# An antibody Fv against a PadR-like transcriptional regulator

The target is a PadR-like family transcriptional regulator from Heyndrickxia coagulans, possibly a single domain of it.

Target sequence: MLYKDIFALKVYFIQYIPEEKILPLFQDQLDQREQKLSELKSRYQLIFAQREEKMGLVADELGHYLVLTKAISREESYVDWLKKSIRFIRQKR

Starting design: VH: QVQLQESGAEVMKPGASVKISCKATGYLLSVINLEWVKQRPGHGLEWIGEIDPNKGEAYYNEKFKGKATFTADTSSNTAYMQLSSLTSEDSAVYYCARLQSNRGYWGQGTTLTVSS VL: DIELTQSPATLSVTPGDSVSLSCRASQSIGGNLHWYQQKSHESPRLLIKYASTLMSGIPSRFSGSGSGTDFTLSINSVETEDFGMYFCQQIYNNYITFGGGTKLEIK

Here is the predicted structure of the unmutated complex.
């Protein structure tokens, strides 16, 4: 089930969103994604900052590292897409 | 708690350049866009532009192209604005800010005085 | 550029009065307008986002209304800490602009 991203569903039907509510909708989501990404990056710095090499990670450390870096990568893409989308929307105005 | 901390007041000669810093705490600067604003008495508030520190992309108000240059150092969580070829019209208070955020964060302002 | 015209330039009142501050945009901006308060020697503080949404921690005597080109900031029963400058800001397009401000001062 892929409807956990309710935001993407709202954007798909953007023609039904009042114009004055489009930017607040995008900005609210961007604020949420920025907060999440900042938290994930801070967690990465806390857990892995002293590790100059990742080849020495043991199994549970490796799993945490891979899952955390995947989450960071996903949130970075989401934040970037939101920033570009907002700029594009405002540029057409 | 997010805070934006700017560098201290500057007194400069015409023709010089100055670099104003904006250090973020409580939030990673690499994640957010940051805006710069000029305030002079009698001229109100003017938006200078914004930077995306993660991409190093900067967008400038046309009035400030060639005057202002934005950079950021994400490792120190600090953004910078350089003002070049200073004139008396550059004397103002300069803010870094999150103008588009639902939270509305502003630095404390940096007073720049350009005098001969 | 979208010009924002604030009126009046100065508003002199006694604490307890109710007041309205005007911001007019040179073109329709929908509800894409923010209101700021700036006290002497301080940075601006966001009061109201998107024309009518009161920021957390801002007293309920502040309210905003309007859409399109005409916007109003209302203060019901002005208190002594409310005196200072008030600015509107549009975020409709990528070229952010501010109004010239209204000074709220004690009569």
């Amino acid at each position: 089930m892929l409807y956990k991203d309710i935001f993407a569903l709202k954007v798909y039907f953007i023609q039904y969103i009042p114009e004055e509510k489009i930017l607040p909708l995008f900005q609210d989501q961007l604020d949420q994604r920025e907060q999440k990404l900042s938290e994930l990056k801070s967690r990465y710095q806390l857990i892995f900052a002293q590790r100059e090499e990742k080849m020495g990670l043991v199994a549970d450390e490796l799993g945490h590292y891979l899952v955390l870096t995947k989450a960071i990568s996903r949130e970075e893409s989401y934040v970037d897409w939101l920033k570009k989308s907002i700029r594009f929307i405002r540029q057409k105005r | 708690q997010v805070q934006l901390q700017e560098s201290g007041a500057e007194v400069m000669k015409p023709g010089a350049s100055v670099k104003i810093s904006c250090k973020a705490t409580g939030y990673l600067l690499s994640v957010i866009n940051l805006e710069w604003v000029k305030q002079r008495p009698g001229h109100g508030l003017e938006w200078i532009g914004e930077i995306d520190p993660n991409k190093g992309e900067a967008y400038y108000n046309e009035k400030f192209k060639g005057k202002a240059t934005f950079t950021a150092d994400t490792s120190s969580n600090t953004a910078y604005m350089q003002l070049s070829s200073l004139t008396s019209e550059d004397s103002a208070v300069y803010y870094c800010a999150r103008l588009q955020s639902n939270r509305g964060y502003w630095g404390q302002g940096t007073t720049l005085t350009v005098s001969s | 550029d979208i010009e924002l015209t604030q009126s009046p330039a100065t508003l002199s009142v006694t604490p307890g009065d109710s007041v309205s501050l005007s911001c007019r945009a040179s073109q329709s901006i929908g509800g894409n307008l923010h209101w700021y308060q700036q006290k002497s020697h301080e940075s601006p503080r966001l009061l109201i986002k998107y024309a009518s949404t009161l920021m957390s921690g801002i007293p309920s005597r502040f309210s905003g209304s309007g859409s399109g080109t005409d916007f109003t900031l209302s203060i019901n029963s002005v208190e002594t800490e409310d005196f200072g400058m008030y600015f509107c800001q549009q975020i409709y397009n990528n070229y952010i602009t501010f109004g010239g401000g209204t000074k709220l001062e004690i009569k």

All structures and binding outcomes here are computed, and none has been checked by experiment. Binder residues are marked HC (heavy chain) or LC (light chain) and numbered sequentially along each chain; unmarked residues belong to the target.

The starting design sits across two helical stretches. CDR-H1 lies along Glu34 to Lys41 and reaches over to Lys83. CDR-H2 meets the charged patch of Asp80, Lys83, Lys84 and Arg87, while CDR-H3 spans Gln27, Asp31 and Arg90. On the light chain, CDR-L2 rests on Pro24 and CDR-L3 meets Arg87, Arg90 and Arg93. Each trial modifies the running best and is compared with it.

## The Pro24 edge and the Glu34 helix

Trial 1 makes LC Tyr50Phe, removing the hydroxyl from a ring that rests on Pro24. The change is predicted to be harmless, with no clear gain, so the tyrosine stays. The phenylalanine contacts Leu23, Pro24 and Gln27, suggesting that the ring does the work here.

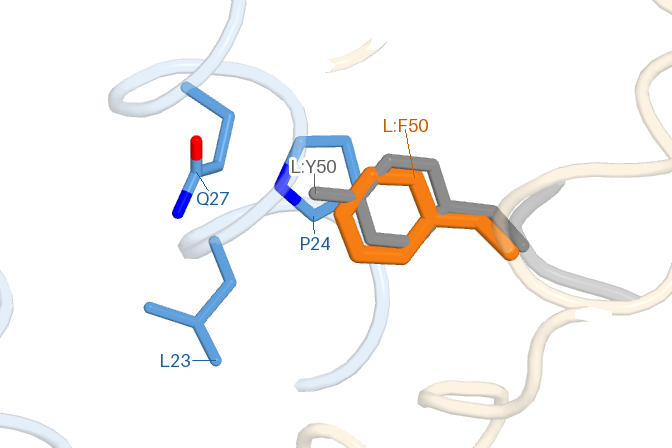
LC Tyr50Phe beside Leu23, Pro24 and Gln27, with the old side chain gray, the new one orange and target residues blue. Throughout, dashed lines are the polar contacts of just the one model drawn; the description keeps to bonds found in a majority of the models.

Trial 2 replaces the same ring over Pro24 through LC Tyr50Ser. Predicted affinity decreases sharply, and the model finds no reliable placement for the binder. Aromatic rings stack well on proline, and serine is probably too small and polar to cover this surface.

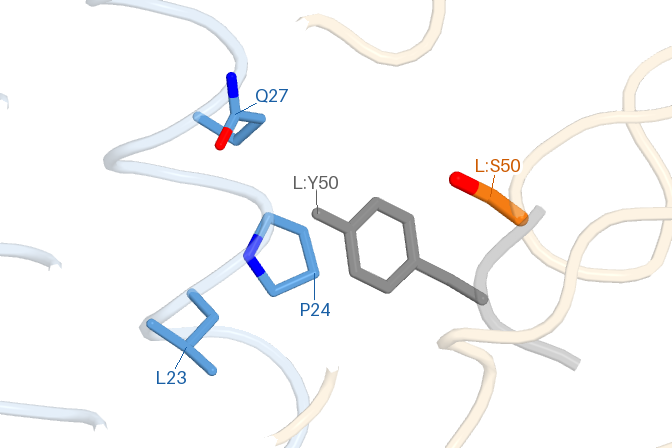
LC Tyr50Ser with Leu23, Pro24 and Gln27.

In trial 3, HC Val31Met lengthens a residue that lies against Glu34, Leu37 and Ser38 and hydrogen-bonds to Lys83 through its backbone. Predicted binding is essentially unchanged, and valine is retained. Methionine keeps the packing, while the backbone bond to Lys83 passes to HC Ser30 and HC Tyr27 loses some contact. The flexible side chain seems to fit through small local adjustments.

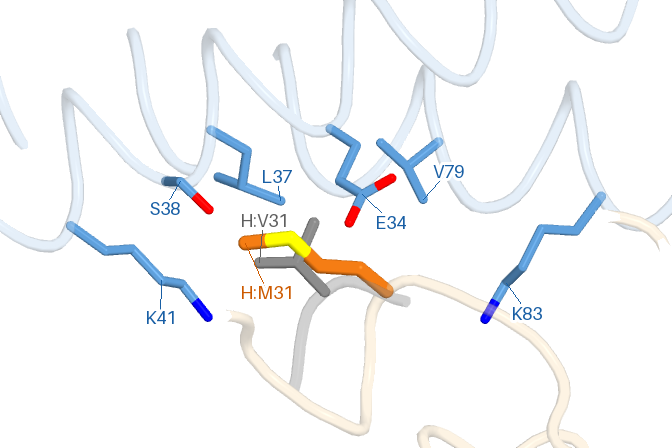
HC Val31Met among Glu34, Leu37, Ser38, Lys41 and Lys83.

## Around Arg90 and Lys83

Trial 4, LC Tyr92His, alters the ring lying against Arg93. It is predicted to impair binding severely, and no dependable pose emerges. Histidine is shorter and a weaker partner for an arginine's positive charge, which may explain the loss.

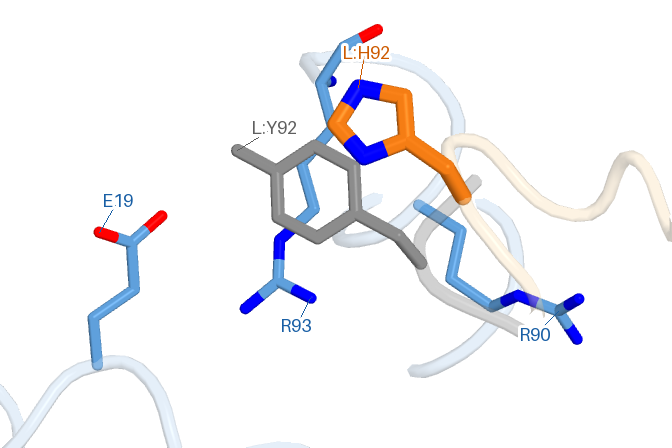
LC Tyr92His, overlaid on the earlier design's pose, near Glu19, Arg90 and Arg93.

Trial 5 introduces LC Ile91Tyr, where the isoleucine engages Arg90 only through a backbone hydrogen bond. This is predicted to boost binding and becomes the running best. Tyrosine keeps that bond and adds packing on Arg90, while LC Tyr92 reaches Leu23. An aromatic face against arginine plausibly outweighs the contacts given up, those of HC Gln100 with Arg90 and the backbone bond from HC Asn102 to Asp31.

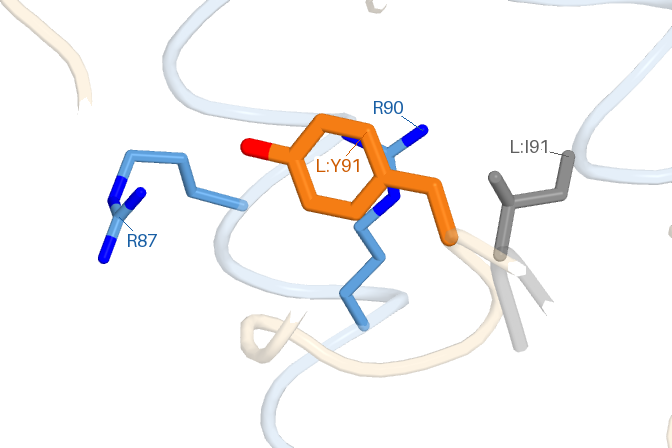
LC Ile91Tyr next to Arg87 and Arg90.

HC Asn33Trp, in trial 6, replaces a small amide that touches and hydrogen-bonds to Lys83. The predicted effect is strongly negative. Tryptophan contacts Leu30, Lys83 and Ile86, but the side-chain hydrogen bond is gone. The added hydrophobic surface apparently cannot make up for crowding the lysine and removing its polar partner.

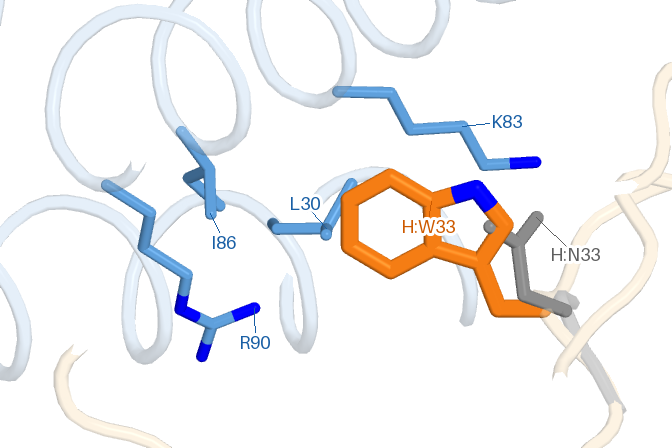
HC Asn33Trp with Leu30, Lys83, Ile86 and Arg90.

Trial 7 pairs HC Gln100Asn with LC Tyr91Ala. The glutamine bonds to Gln27 through its backbone, and the tyrosine both leans on Arg90 and makes a backbone bond to it. Predicted affinity holds about level, so neither change is adopted. HC Asn100 adds a hydrogen bond to Arg90 and HC Asn102 regains its hold on Asp31, while alanine keeps only the backbone bond. A gain and a loss may be cancelling.

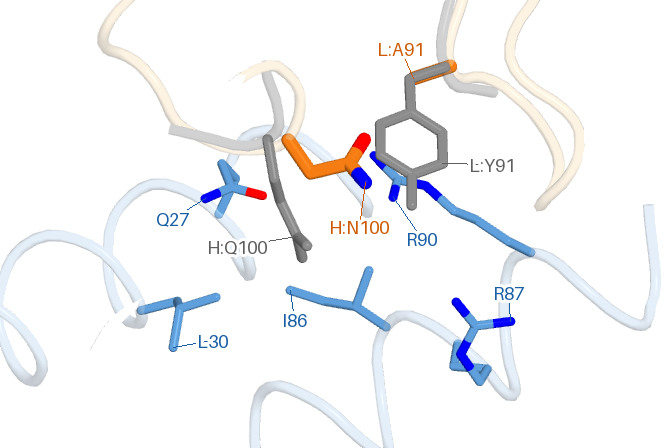
HC Gln100Asn and LC Tyr91Ala near Gln27, Leu30, Arg87 and Arg90.

Trial 8 combines HC Asn54Asp and HC Lys55Arg. The asparagine only grazes Lys41, while the lysine forms a salt bridge with Asp80 and sits near the like-charged Lys84. The pair is predicted to be neutral and is left behind. HC Asp54 bridges to Lys83 but lies close to Asp80. HC Arg55 rests on Asp80, Lys83 and Lys84 without the old bridge. On a patch of mixed charge, attraction seems to come with offsetting repulsion.

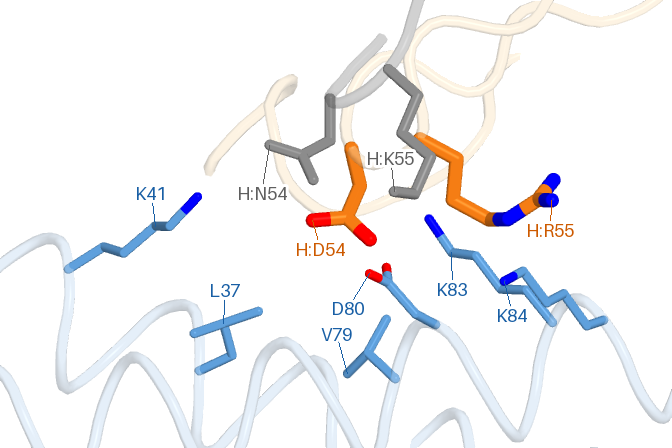
HC Asn54Asp and HC Lys55Arg facing Asp80, Lys83 and Lys84.

Trial 9 makes HC Asn33Gln and LC Asn94Glu. The first asparagine bonds to Lys83; the second bonds to the backbone of Arg87 and contacts Arg87 and Arg90. Together the changes are predicted to diminish binding. HC Gln33 merely touches Lys83, and LC Glu94 shifts to Arg90 and Gln91 without forming a salt bridge. The longer side chains may overshoot their hydrogen-bond partners, though this trial cannot assign the loss to either.

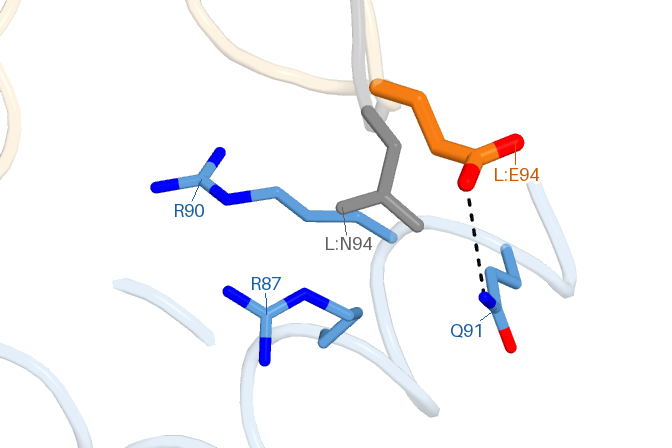
LC Asn94Glu beside Arg87, Arg90 and Gln91.

In trial 10, LC Tyr50Arg and LC Tyr91Arg replace the rings on Pro24 and Arg90. Predicted affinity decreases. LC Arg50 gains a salt bridge with Asp28 but leaves Pro24. LC Arg91 keeps its Arg90 contacts while bringing positive charge close to both Arg87 and Arg90. Lost ring packing, repulsion or both could be responsible.

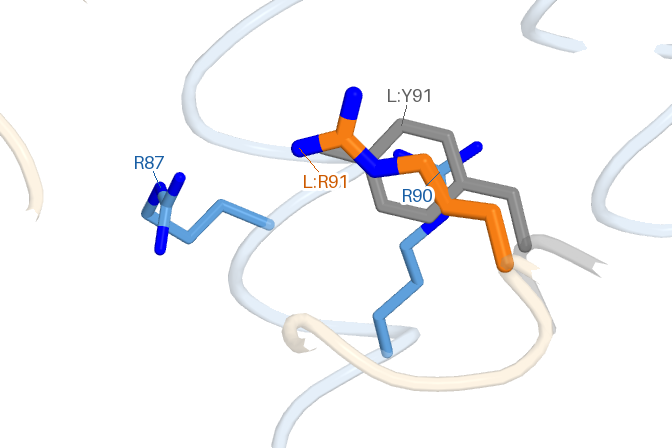
LC Tyr91Arg alongside Arg87 and Arg90.

## The rim of the interface

Trial 11 brings together HC Leu28Phe, at a residue resting on Lys41, and LC Asn93Thr, at one that now only brushes Arg90 and Arg93. The pair is predicted to improve binding, and both changes enter the running best. Phenylalanine extends along Lys41, Ser42 and Gln45, and HC Val31 also reaches Lys41, while threonine stays marginal. Broader coverage of the helix is the likelier cause, but neither change is tested alone.

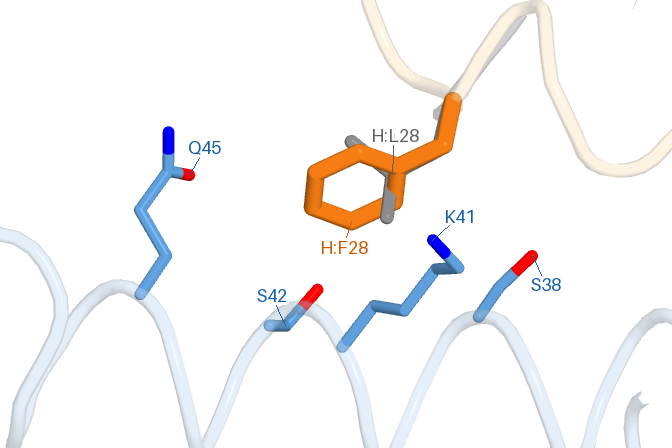
HC Leu28Phe along Ser38, Lys41, Ser42 and Gln45.

Trial 12 tests LC Asn32Pro, at a position in faint contact with Glu20, Leu23 and Pro24. The change is predicted to be harmful. Proline settles against Leu23, and across the interface HC Tyr27 gains contacts while HC Ile32 loses Glu34. These shifts do not clearly explain the result; proline may restrict the loop's backbone unfavorably.

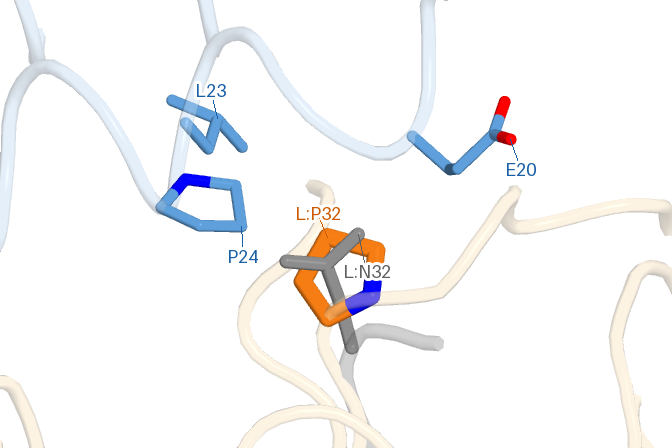
LC Asn32Pro near Glu20, Leu23 and Pro24.

LC Asn94Gln, in trial 13, lengthens the amide that bonds to the Arg87 backbone and touches Arg87 and Arg90. The predicted effect is negligible, and asparagine stays. Glutamine trades those contacts for packing on Gln91, so the backbone bond appears dispensable. The loss in trial 9 therefore more likely reflects HC Asn33Gln or the glutamate's charge.

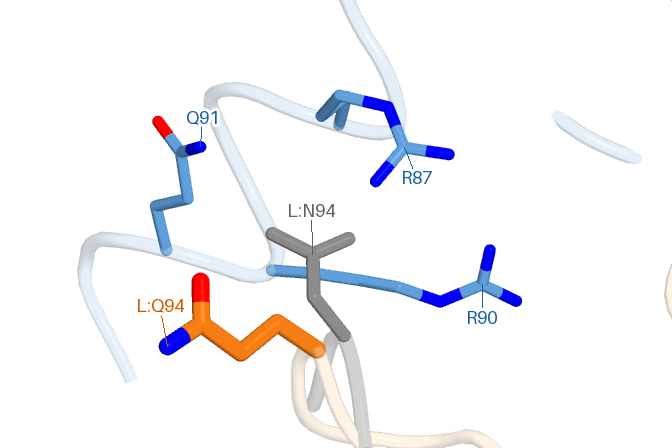
LC Asn94Gln with Arg87, Arg90 and Gln91.

## The central loops

Trial 14 makes HC Gln100Asn on its own, shortening a residue that bonds to Gln27 only through its backbone. Predicted affinity increases, and this becomes the running best. The asparagine side chain hydrogen-bonds to both Gln27 and Arg90. HC Ser101 now meets Leu30 and Glu34, and HC Asn102 makes a backbone bond to Asp31. The shorter amide seems to seat the whole loop better. This supports the idea that losing LC Tyr91 masked a gain in trial 7, although the backgrounds differ.

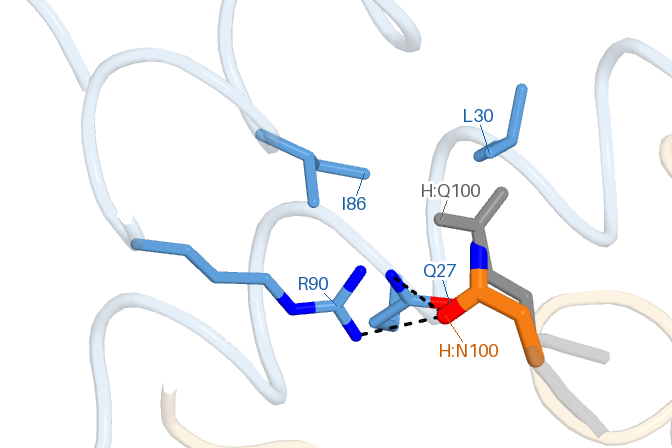
HC Gln100Asn among Gln27, Leu30, Ile86 and Arg90.

Trial 15 makes HC Val31Phe, where valine sits against Glu34, Leu37 and Lys41 with a backbone bond to Lys83. It is predicted to impair binding greatly. Phenylalanine keeps these contacts and adds Ser38, but HC Asn33 loses Lys83 entirely and HC Phe28 slips off Ser42. Since methionine is tolerated here, the rigid ring probably displaces its neighbors in a way a flexible chain does not.

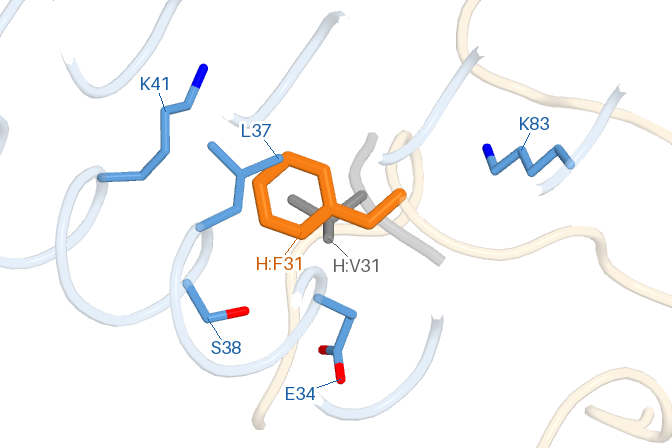
HC Val31Phe against Glu34, Leu37, Ser38, Lys41 and Lys83.

## What the target favors

The overall best is the design from trial 14, carrying HC Leu28Phe, HC Gln100Asn, LC Ile91Tyr and LC Asn93Thr. Its modelled interface is confident, and it is predicted to bind far better than the starting design.

Final design: VH: QVQLQESGAEVMKPGASVKISCKATGYFLSVINLEWVKQRPGHGLEWIGEIDPNKGEAYYNEKFKGKATFTADTSSNTAYMQLSSLTSEDSAVYYCARLNSNRGYWGQGTTLTVSS VL: DIELTQSPATLSVTPGDSVSLSCRASQSIGGNLHWYQQKSHESPRLLIKYASTLMSGIPSRFSGSGSGTDFTLSINSVETEDFGMYFCQQYYTNYITFGGGTKLEIK

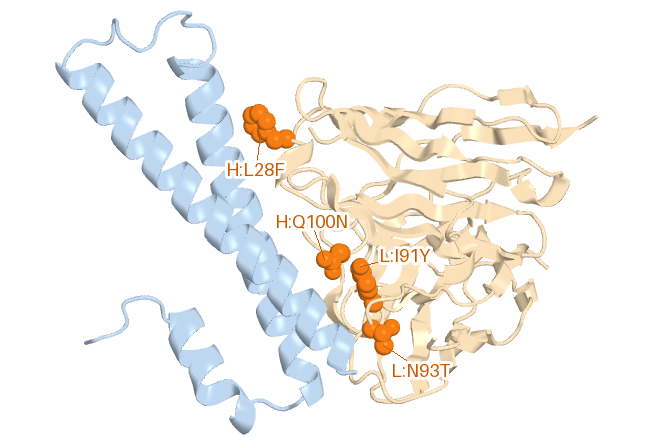
The whole final complex, with the target pale blue, the binder pale orange and side chains that differ from the start as orange spheres.

The predictions favor aromatic rings on exposed target side chains: tyrosine or phenylalanine at LC 50 over Pro24, tyrosine at LC 91 on Arg90, and tyrosine at LC 92 on Arg93. Phenylalanine at HC 28 probably helps too, along Lys41 to Gln45. Between the helical stretches they favor compact residues: asparagine at HC 33 for Lys83, asparagine at HC 100 to link Gln27 and Arg90, and valine or a flexible methionine at HC 31. LC 94 accepts either amide, and the extra charge tried in CDR-H2 brings no predicted benefit.

They disfavor bulky rings at HC 31 and HC 33, serine at LC 50, histidine at LC 92, proline at LC 32, and arginines replacing the rings at LC 50 and LC 91 together. Here a new contact tends to pay only when the neighboring hold on Lys83 and Arg90 survives.